# Reshaping a minibinder against a Bdellovibrio isomerase

The target, an isomerase from Bdellovibrio or possibly one domain of it: MKTKNESIRTKAQETFEKHLEYLSTGNISAWMALWNEGGVLEFPFGLKEYPAQVSGNEAIHEYIRHFPNYLKIEFTKPTYHLTEDPNLVIAEFKGFGKMVTNGRPYNQTYISVVKTTNGKIDTYKDFWNPLVLQTALGENNKYDGATANM

The starting binder, 74 residues long: SELKFESEEERRRVKEEVERAISVLDKMVLNLMLSGKAKIKIGGEWVYLTDDEAKEMIEVLKELYKILKEIEAQ

Predicted complex (target, then binder):
Amino acid sequence: MKTKNESIRTKAQETFEKHLEYLSTGNISAWMALWNEGGVLEFPFGLKEYPAQVSGNEAIHEYIRHFPNYLKIEFTKPTYHLTEDPNLVIAEFKGFGKMVTNGRPYNQTYISVVKTTNGKIDTYKDFWNPLVLQTALGENNKYDGATANM
Amino acid sequence: SELKFESEEERRRVKEEVERAISVLDKMVLNLMLSGKAKIKIGGEWVYLTDDEAKEMIEVLKELYKILKEIEAQ
Repeated sequence: MKTKNESIRTKAQETFEKHLEYLSTGNISAWMALWNEGGVLEFPFGLKEYPAQVSGNEAIHEYIRHFPNYLKIEFTKPTYHLTEDPNLVIAEFKGFGKMVTNGRPYNQTYISVVKTTNGKIDTYKDFWNPLVLQTALGENNKYDGATANM
Repeated sequence: SELKFESEEERRRVKEEVERAISVLDKMVLNLMLSGKAKIKIGGEWVYLTDDEAKEMIEVLKELYKILKEIEAQ
């Protein structure tokens, strides 16, 4: 018999694993259904010239809807770091993918810090390695902070 | 179809043109990855693309990479 906290934690981790599955399969409608109202997606290691976060479920949908058109990716089973808050998911995992546009590998290491309520996502801090972008893009358009201004 | 060039100078010139086009469209993909917005810079100004236009440009970019690979195989 699971405790109340164990049940909450299991539900939060199941939602996190569905998030990975739906991105791997390109099921954006199902992915959007994982969010509570007023969701916030954050990029703490994001590049200075780009938004550090996307707020609101309409904006999150606008952000993610092109994902399957440029990236095909599969994820490893997460390693979870448990906290006293069963709604808080901290997960380490890797992604192994290909850019749809050029076939180059996109092999990424992630830490995600995800707050949930009732098995749905409230906030998602998406930590990833921005240097991996240079490997995924062709040599003709390498990221350069000096040339990436608005 | 098979690419043929009359000279190394012609091959180099065409390669440079293809690379310039790729550079513009790779920037669009970078913008999609980092912001979710499909935009390209033309004449110093940002032009925002519709969802359909972005999909079309992704297909054009895929084709440009195929052409570049053919040029580099010669």

Binder helix 1 lays L30, M33 and M34's starting counterpart L34 against a largely hydrophobic target surface that includes L47, Y50, Y70, M99, W128, L133 and L137. Binder helix 2 runs past target R65, H66 and N69 to the loop at V100–N102. All structures and effects on binding here are a prediction model's plausible estimates, not measurements.

## Round 1: M33L, A54L, K62N

Predicted binding is sharply reduced. No reliable pose emerges, so the cause is unclear. One suspect is the branched leucine replacing flexible M33, which nestles among target Y70, M99, Y106 and L133.

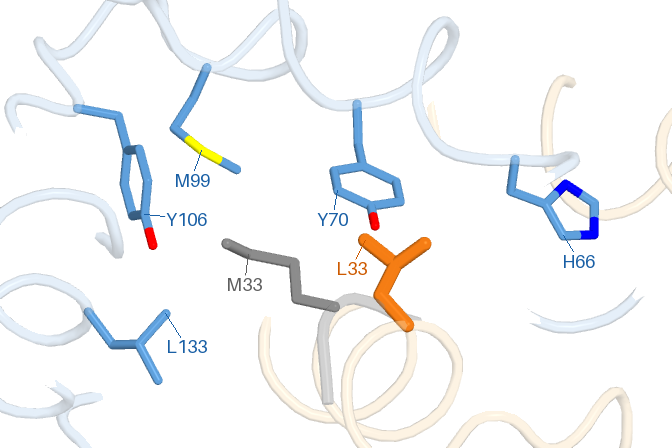
M33L overlaid on the earlier pose near target Y70, M99 and L133, with the old side chain gray, the new one orange and target residues blue. Each close-up shows one of several predicted models, with close polar atoms joined by dashes; the text counts only contacts that most of the models share.

## Round 2: V29L, D51N

Predicted affinity is higher, and this becomes the current lead. Binder V29 only grazes the target, whereas the longer leucine rests against target Y70 and T101. Neutral N51 gives up the salt bridge to target R65 but still hydrogen-bonds to H66. Fuller packing may outweigh the lost charge pair, though neither substitution is tested alone.

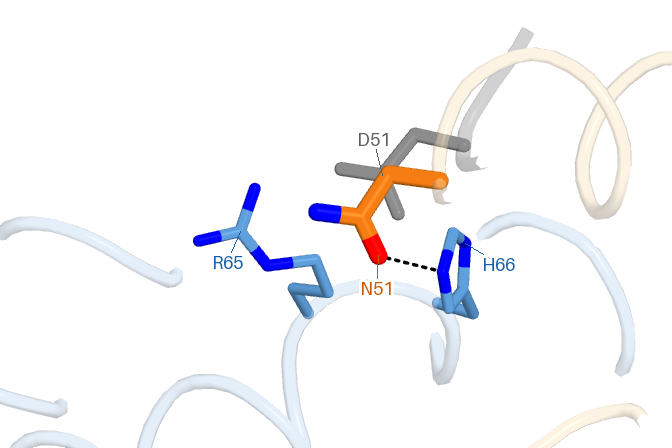
D51N beside target R65 and H66.

## Round 3: S23D, M33F, S35K

The variant underperforms badly in silico and finds no dependable pose. In the lead, binder S23 touches target N140 and S35 touches P51. New charges there, or a rigid ring at 33, could be responsible.

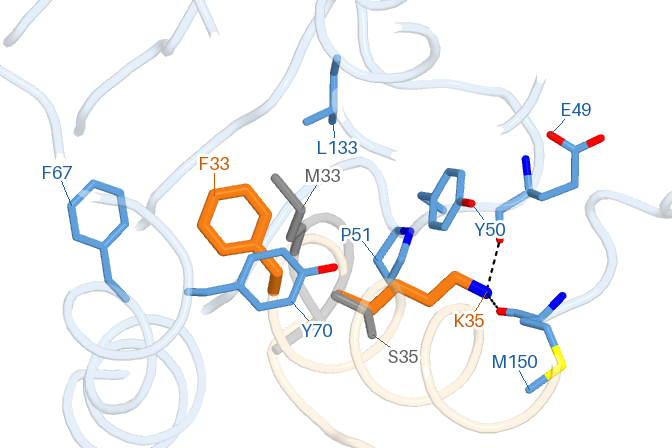
M33F and S35K with target Y50, P51, Y70 and L133.

## Round 4: N31E, S35K

The modelled interface deteriorates. Binder E31 retains the hydrogen bond to target Y50, and K35 touches Y50 as well as P51. Elsewhere, however, binder D26, L30 and I58 lose contacts, perhaps because the longer, charged side chains nudge the binder.

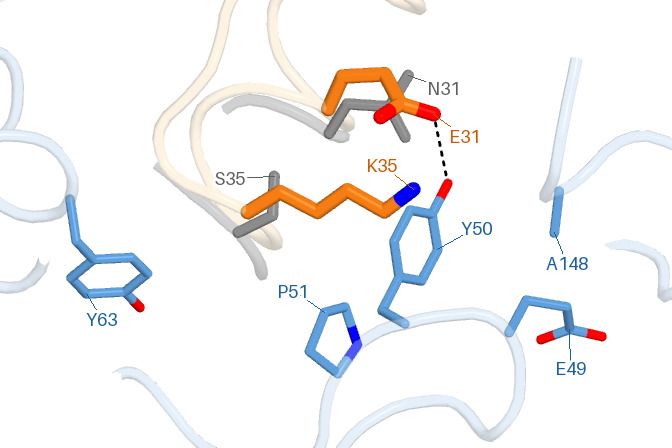
N31E and S35K near target Y50 and P51.

## Round 5: E19L, N31S, L34M

This variant is superior by the score and takes over as the current lead. Binder M34 keeps leucine's contacts with target L47, Y50, W128 and L133 and also reaches P130, suggesting that a flexible chain fits this hollow well. Binder S31 leans on Y50 without asparagine's hydrogen bond, while L19 stays peripheral. The credit cannot be divided.

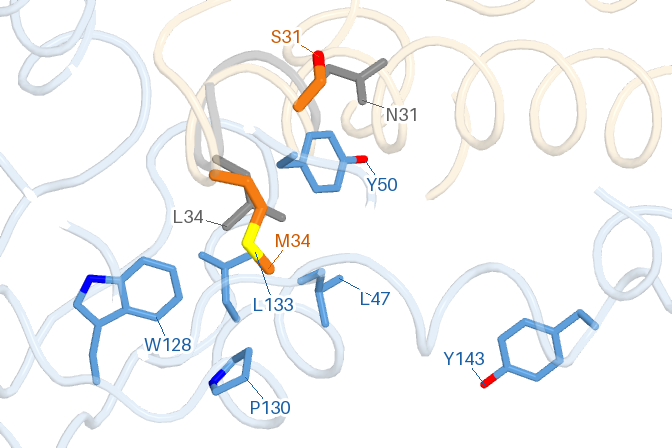
L34M and N31S among target L47, Y50, W128, P130 and L133.

## Round 6: A54M, L61I, Y65W

Predicted affinity is much lower, and the pose shifts. Binder M54 and I61 keep their respective partners, target H66 and T101. Tryptophan at 65, lacking tyrosine's hydroxyl, loses the hydrogen bond to target N140 and lies along N102–R104. Binder L29, L30 and L32 also shed contacts, so the disturbance extends to helix 1.

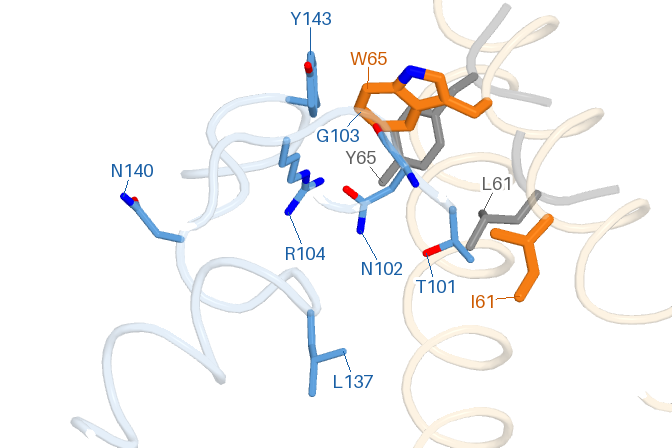
Y65W and L61I near target T101–R104 and N140.

## Round 7: L29Y, K62N, Y65S

Predicted binding drops steeply, with no trustworthy pose. Binder L29, K62 and Y65 all touch target T101 in the lead, so enlarging one and shortening the others may spoil the fit around that loop.

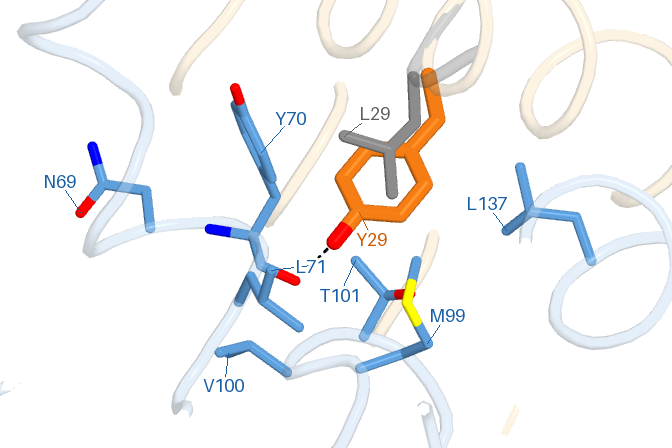
L29Y near target Y70, M99 and T101.

## Round 8: L29Y, L30V, I58L

The design is far inferior by the score, even though binder Y29 hydrogen-bonds to the backbone of target Y70. Both Y29 and the shorter V30 lose target L137, while L58 keeps N69 but leaves H66. A new hydrogen bond may be poor compensation for disturbed hydrophobic packing.

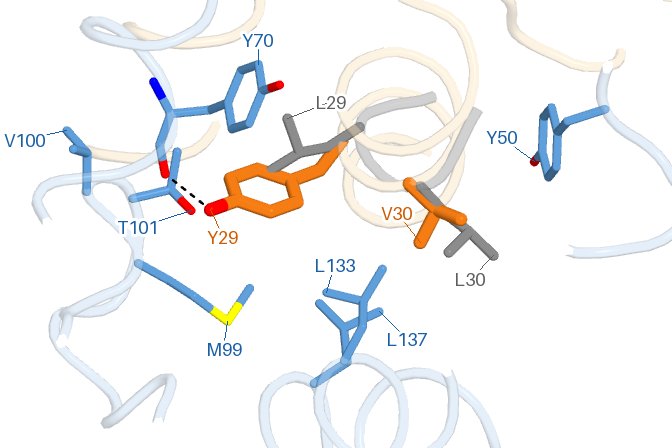
L29Y and L30V with target Y70, L133 and L137.

## Round 9: D26Y, L30F

Predicted affinity falls a long way, and the binder cannot be placed reliably. Binder D26 and L30 sit a helical turn apart, both against target L137, where a pair of aromatic rings may be too bulky.

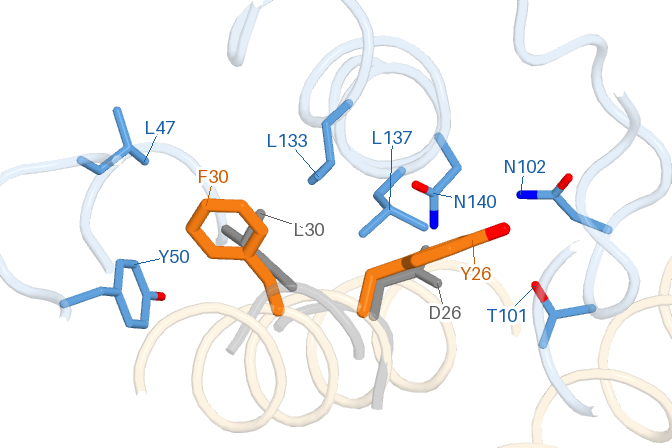
D26Y and L30F overlaid on the earlier pose near target L133 and L137.

## Round 10: S31E, M33F, S35K, K69E

The modelled interface deteriorates severely. Binder F33 reaches target L71, Y106 and W128 but leaves M99, and neighbouring L32 and M34 lose Y70 and P130, respectively. The ring may be displacing its neighbours. Binder E31 and K35 again meet target Y50, as in round 4, and E69 makes no lasting contact.

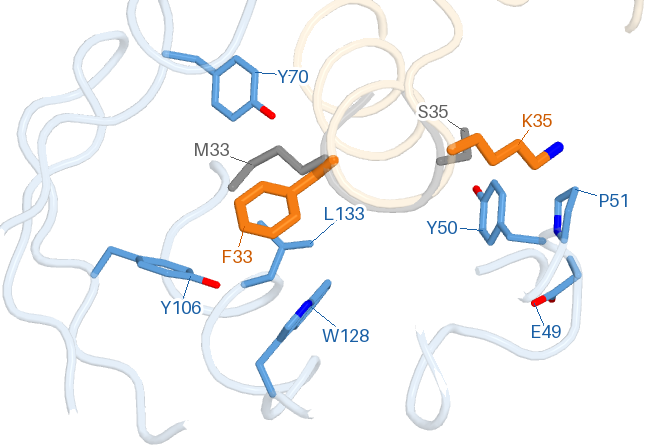
M33F and S35K with target Y50, Y70, Y106 and W128.

## Round 11: D26Q, Y65V

This pair underperforms heavily in silico, leaving no credible pose. Valine cannot reproduce binder Y65's hydrogen bond to target N140 and offers less surface to T101 and N102. Glutamine at 26, beside target L137, may also contribute.

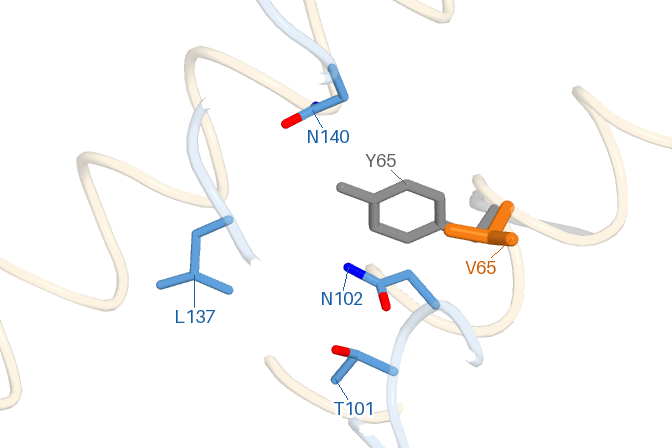
Y65V overlaid on the earlier pose near target T101, N102 and N140.

## Round 12: R20K, M34S, L61G

Predicted binding is greatly reduced. Of binder M34's partners, serine retains only target Y50, probably leaving the hydrophobic hollow unfilled. Glycine at 61 scarcely reaches target T101 and tends to destabilize helices. Binder K20 merely brushes the target.

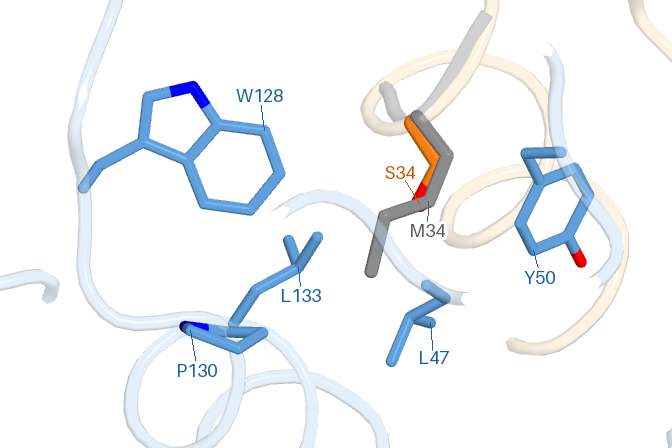
M34S with target L47, Y50, W128, P130 and L133.

## Round 13: L30Y, N51Y, L61R

The variant is markedly inferior by the score, and its pose is unresolved. It puts larger, more polar groups where binder leucines meet target L133, L137 and T101, and replaces N51, a hydrogen-bond partner of target E62. Any of these could matter.

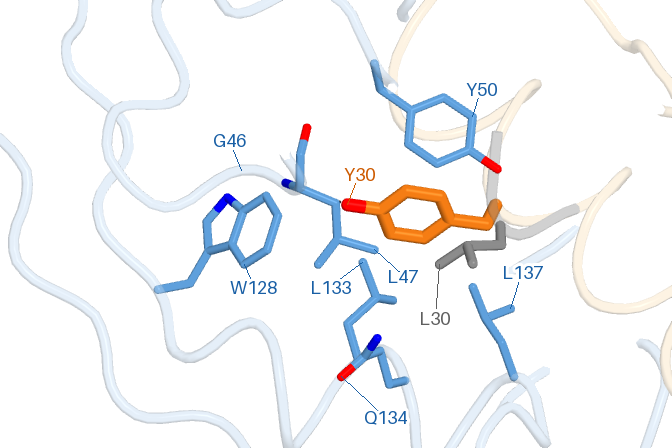
L30Y near target L47, L133 and L137.

## Round 14: K27E, K39R, A54T, I58L

The modelled interface improves, making this the current lead. Binder T54 sits against target H66 as alanine did, and L58 keeps N69 while losing H66. Binder E27 and R39 only skim target N141 and Y50. These contacts do not explain the gain, but I58L's presence suggests it was not the main problem in round 8.

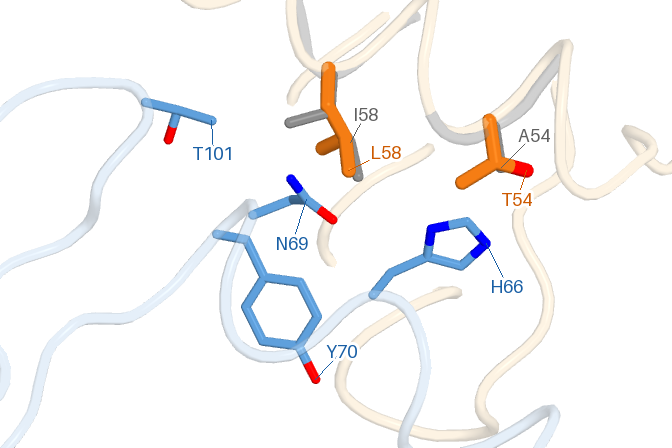
A54T and I58L beside target H66 and N69.

## Round 15: R12T, E16K, L32F, K55L

Predicted affinity is lower. Binder F32 adds target Y63 to its contacts with H66 and Y70, and L55 settles against H66, while positions 12 and 16 make no steady contact. Meanwhile binder L29, M33 and M34 lose target T101, M99 and Y50, respectively. The larger ring may gain locally at its neighbours' expense.

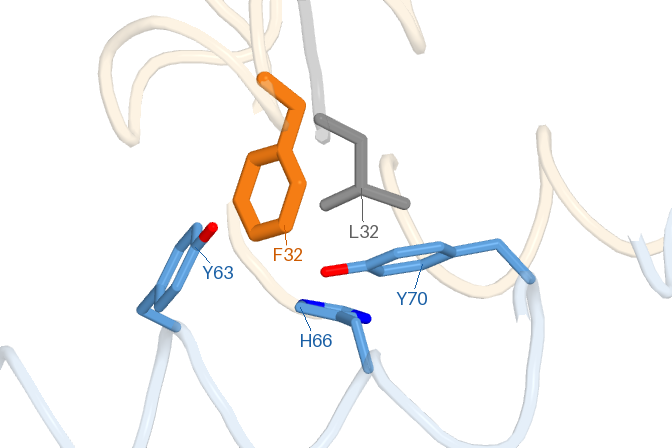
L32F among target Y63, H66 and Y70.

## Round 16: L29E, L32R, N51Y, L58F

Predicted binding is far weaker, with no convincing pose. Charges replace the binder leucines flanking target Y70 and would be costly to bury. The rings at 51 and 58 might also crowd target R65 and N69.

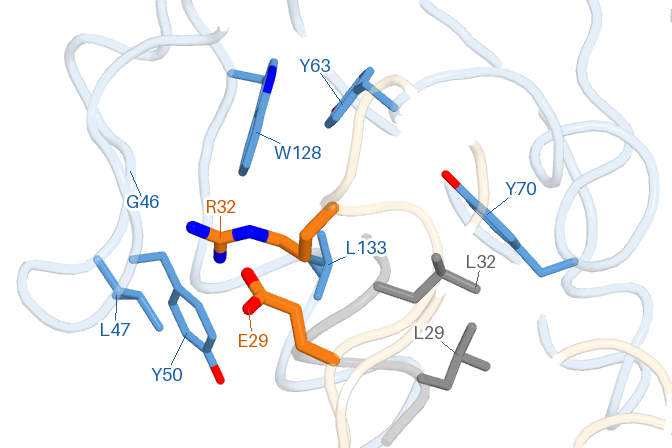
L29E and L32R overlaid on the earlier pose near target Y63, Y70 and L133.

## What this target wants

The best design is that of round 14, which also carries the substitutions from rounds 2 and 5. It far outperforms the start in silico, and its interface is confidently predicted.

Its sequence: SELKFESEEERRRVKEEVLRAISVLDEMLLSLMMSGKARIKIGGEWVYLTNDETKEMLEVLKELYKILKEIEAQ

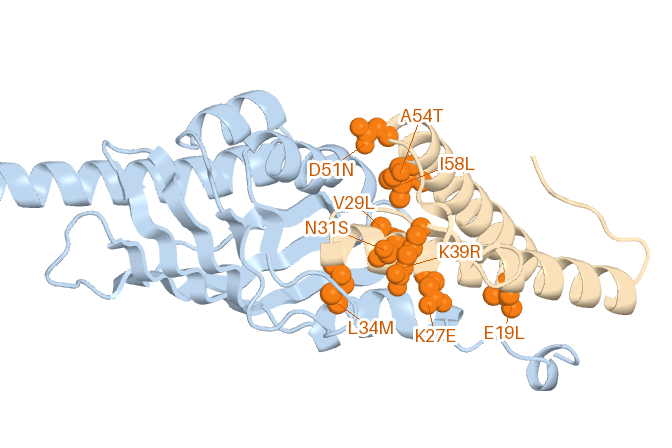
The final complex, with the target pale blue, the binder pale orange and side chains that differ from the start as orange spheres.

The predictions favor medium-sized, non-aromatic hydrophobic side chains at the heart of binder helix 1. Leucines at 29, 30 and 32 cover target Y70, T101, L137 and H66. M33 meets target Y70, M99 and L133, and M34 fills the hollow by W128 and P130. Small serines at binder 31 and 35 suit target Y50.

On helix 2, they favor N51 hydrogen-bonding to target E62 and H66, with T54 and L58 against H66 and N69. Binder L61, K62 and Y65 hold the target's T101–N102 loop.

Every variant with an aromatic ring at binder 29, 30, 32 or 33, a lysine at 35, or a replacement at 61, 62 or 65 fares worse in the model. Burying charge or shrinking M34 also looks unwise. Because substitutions always come in groups, these preferences are inferences from combinations.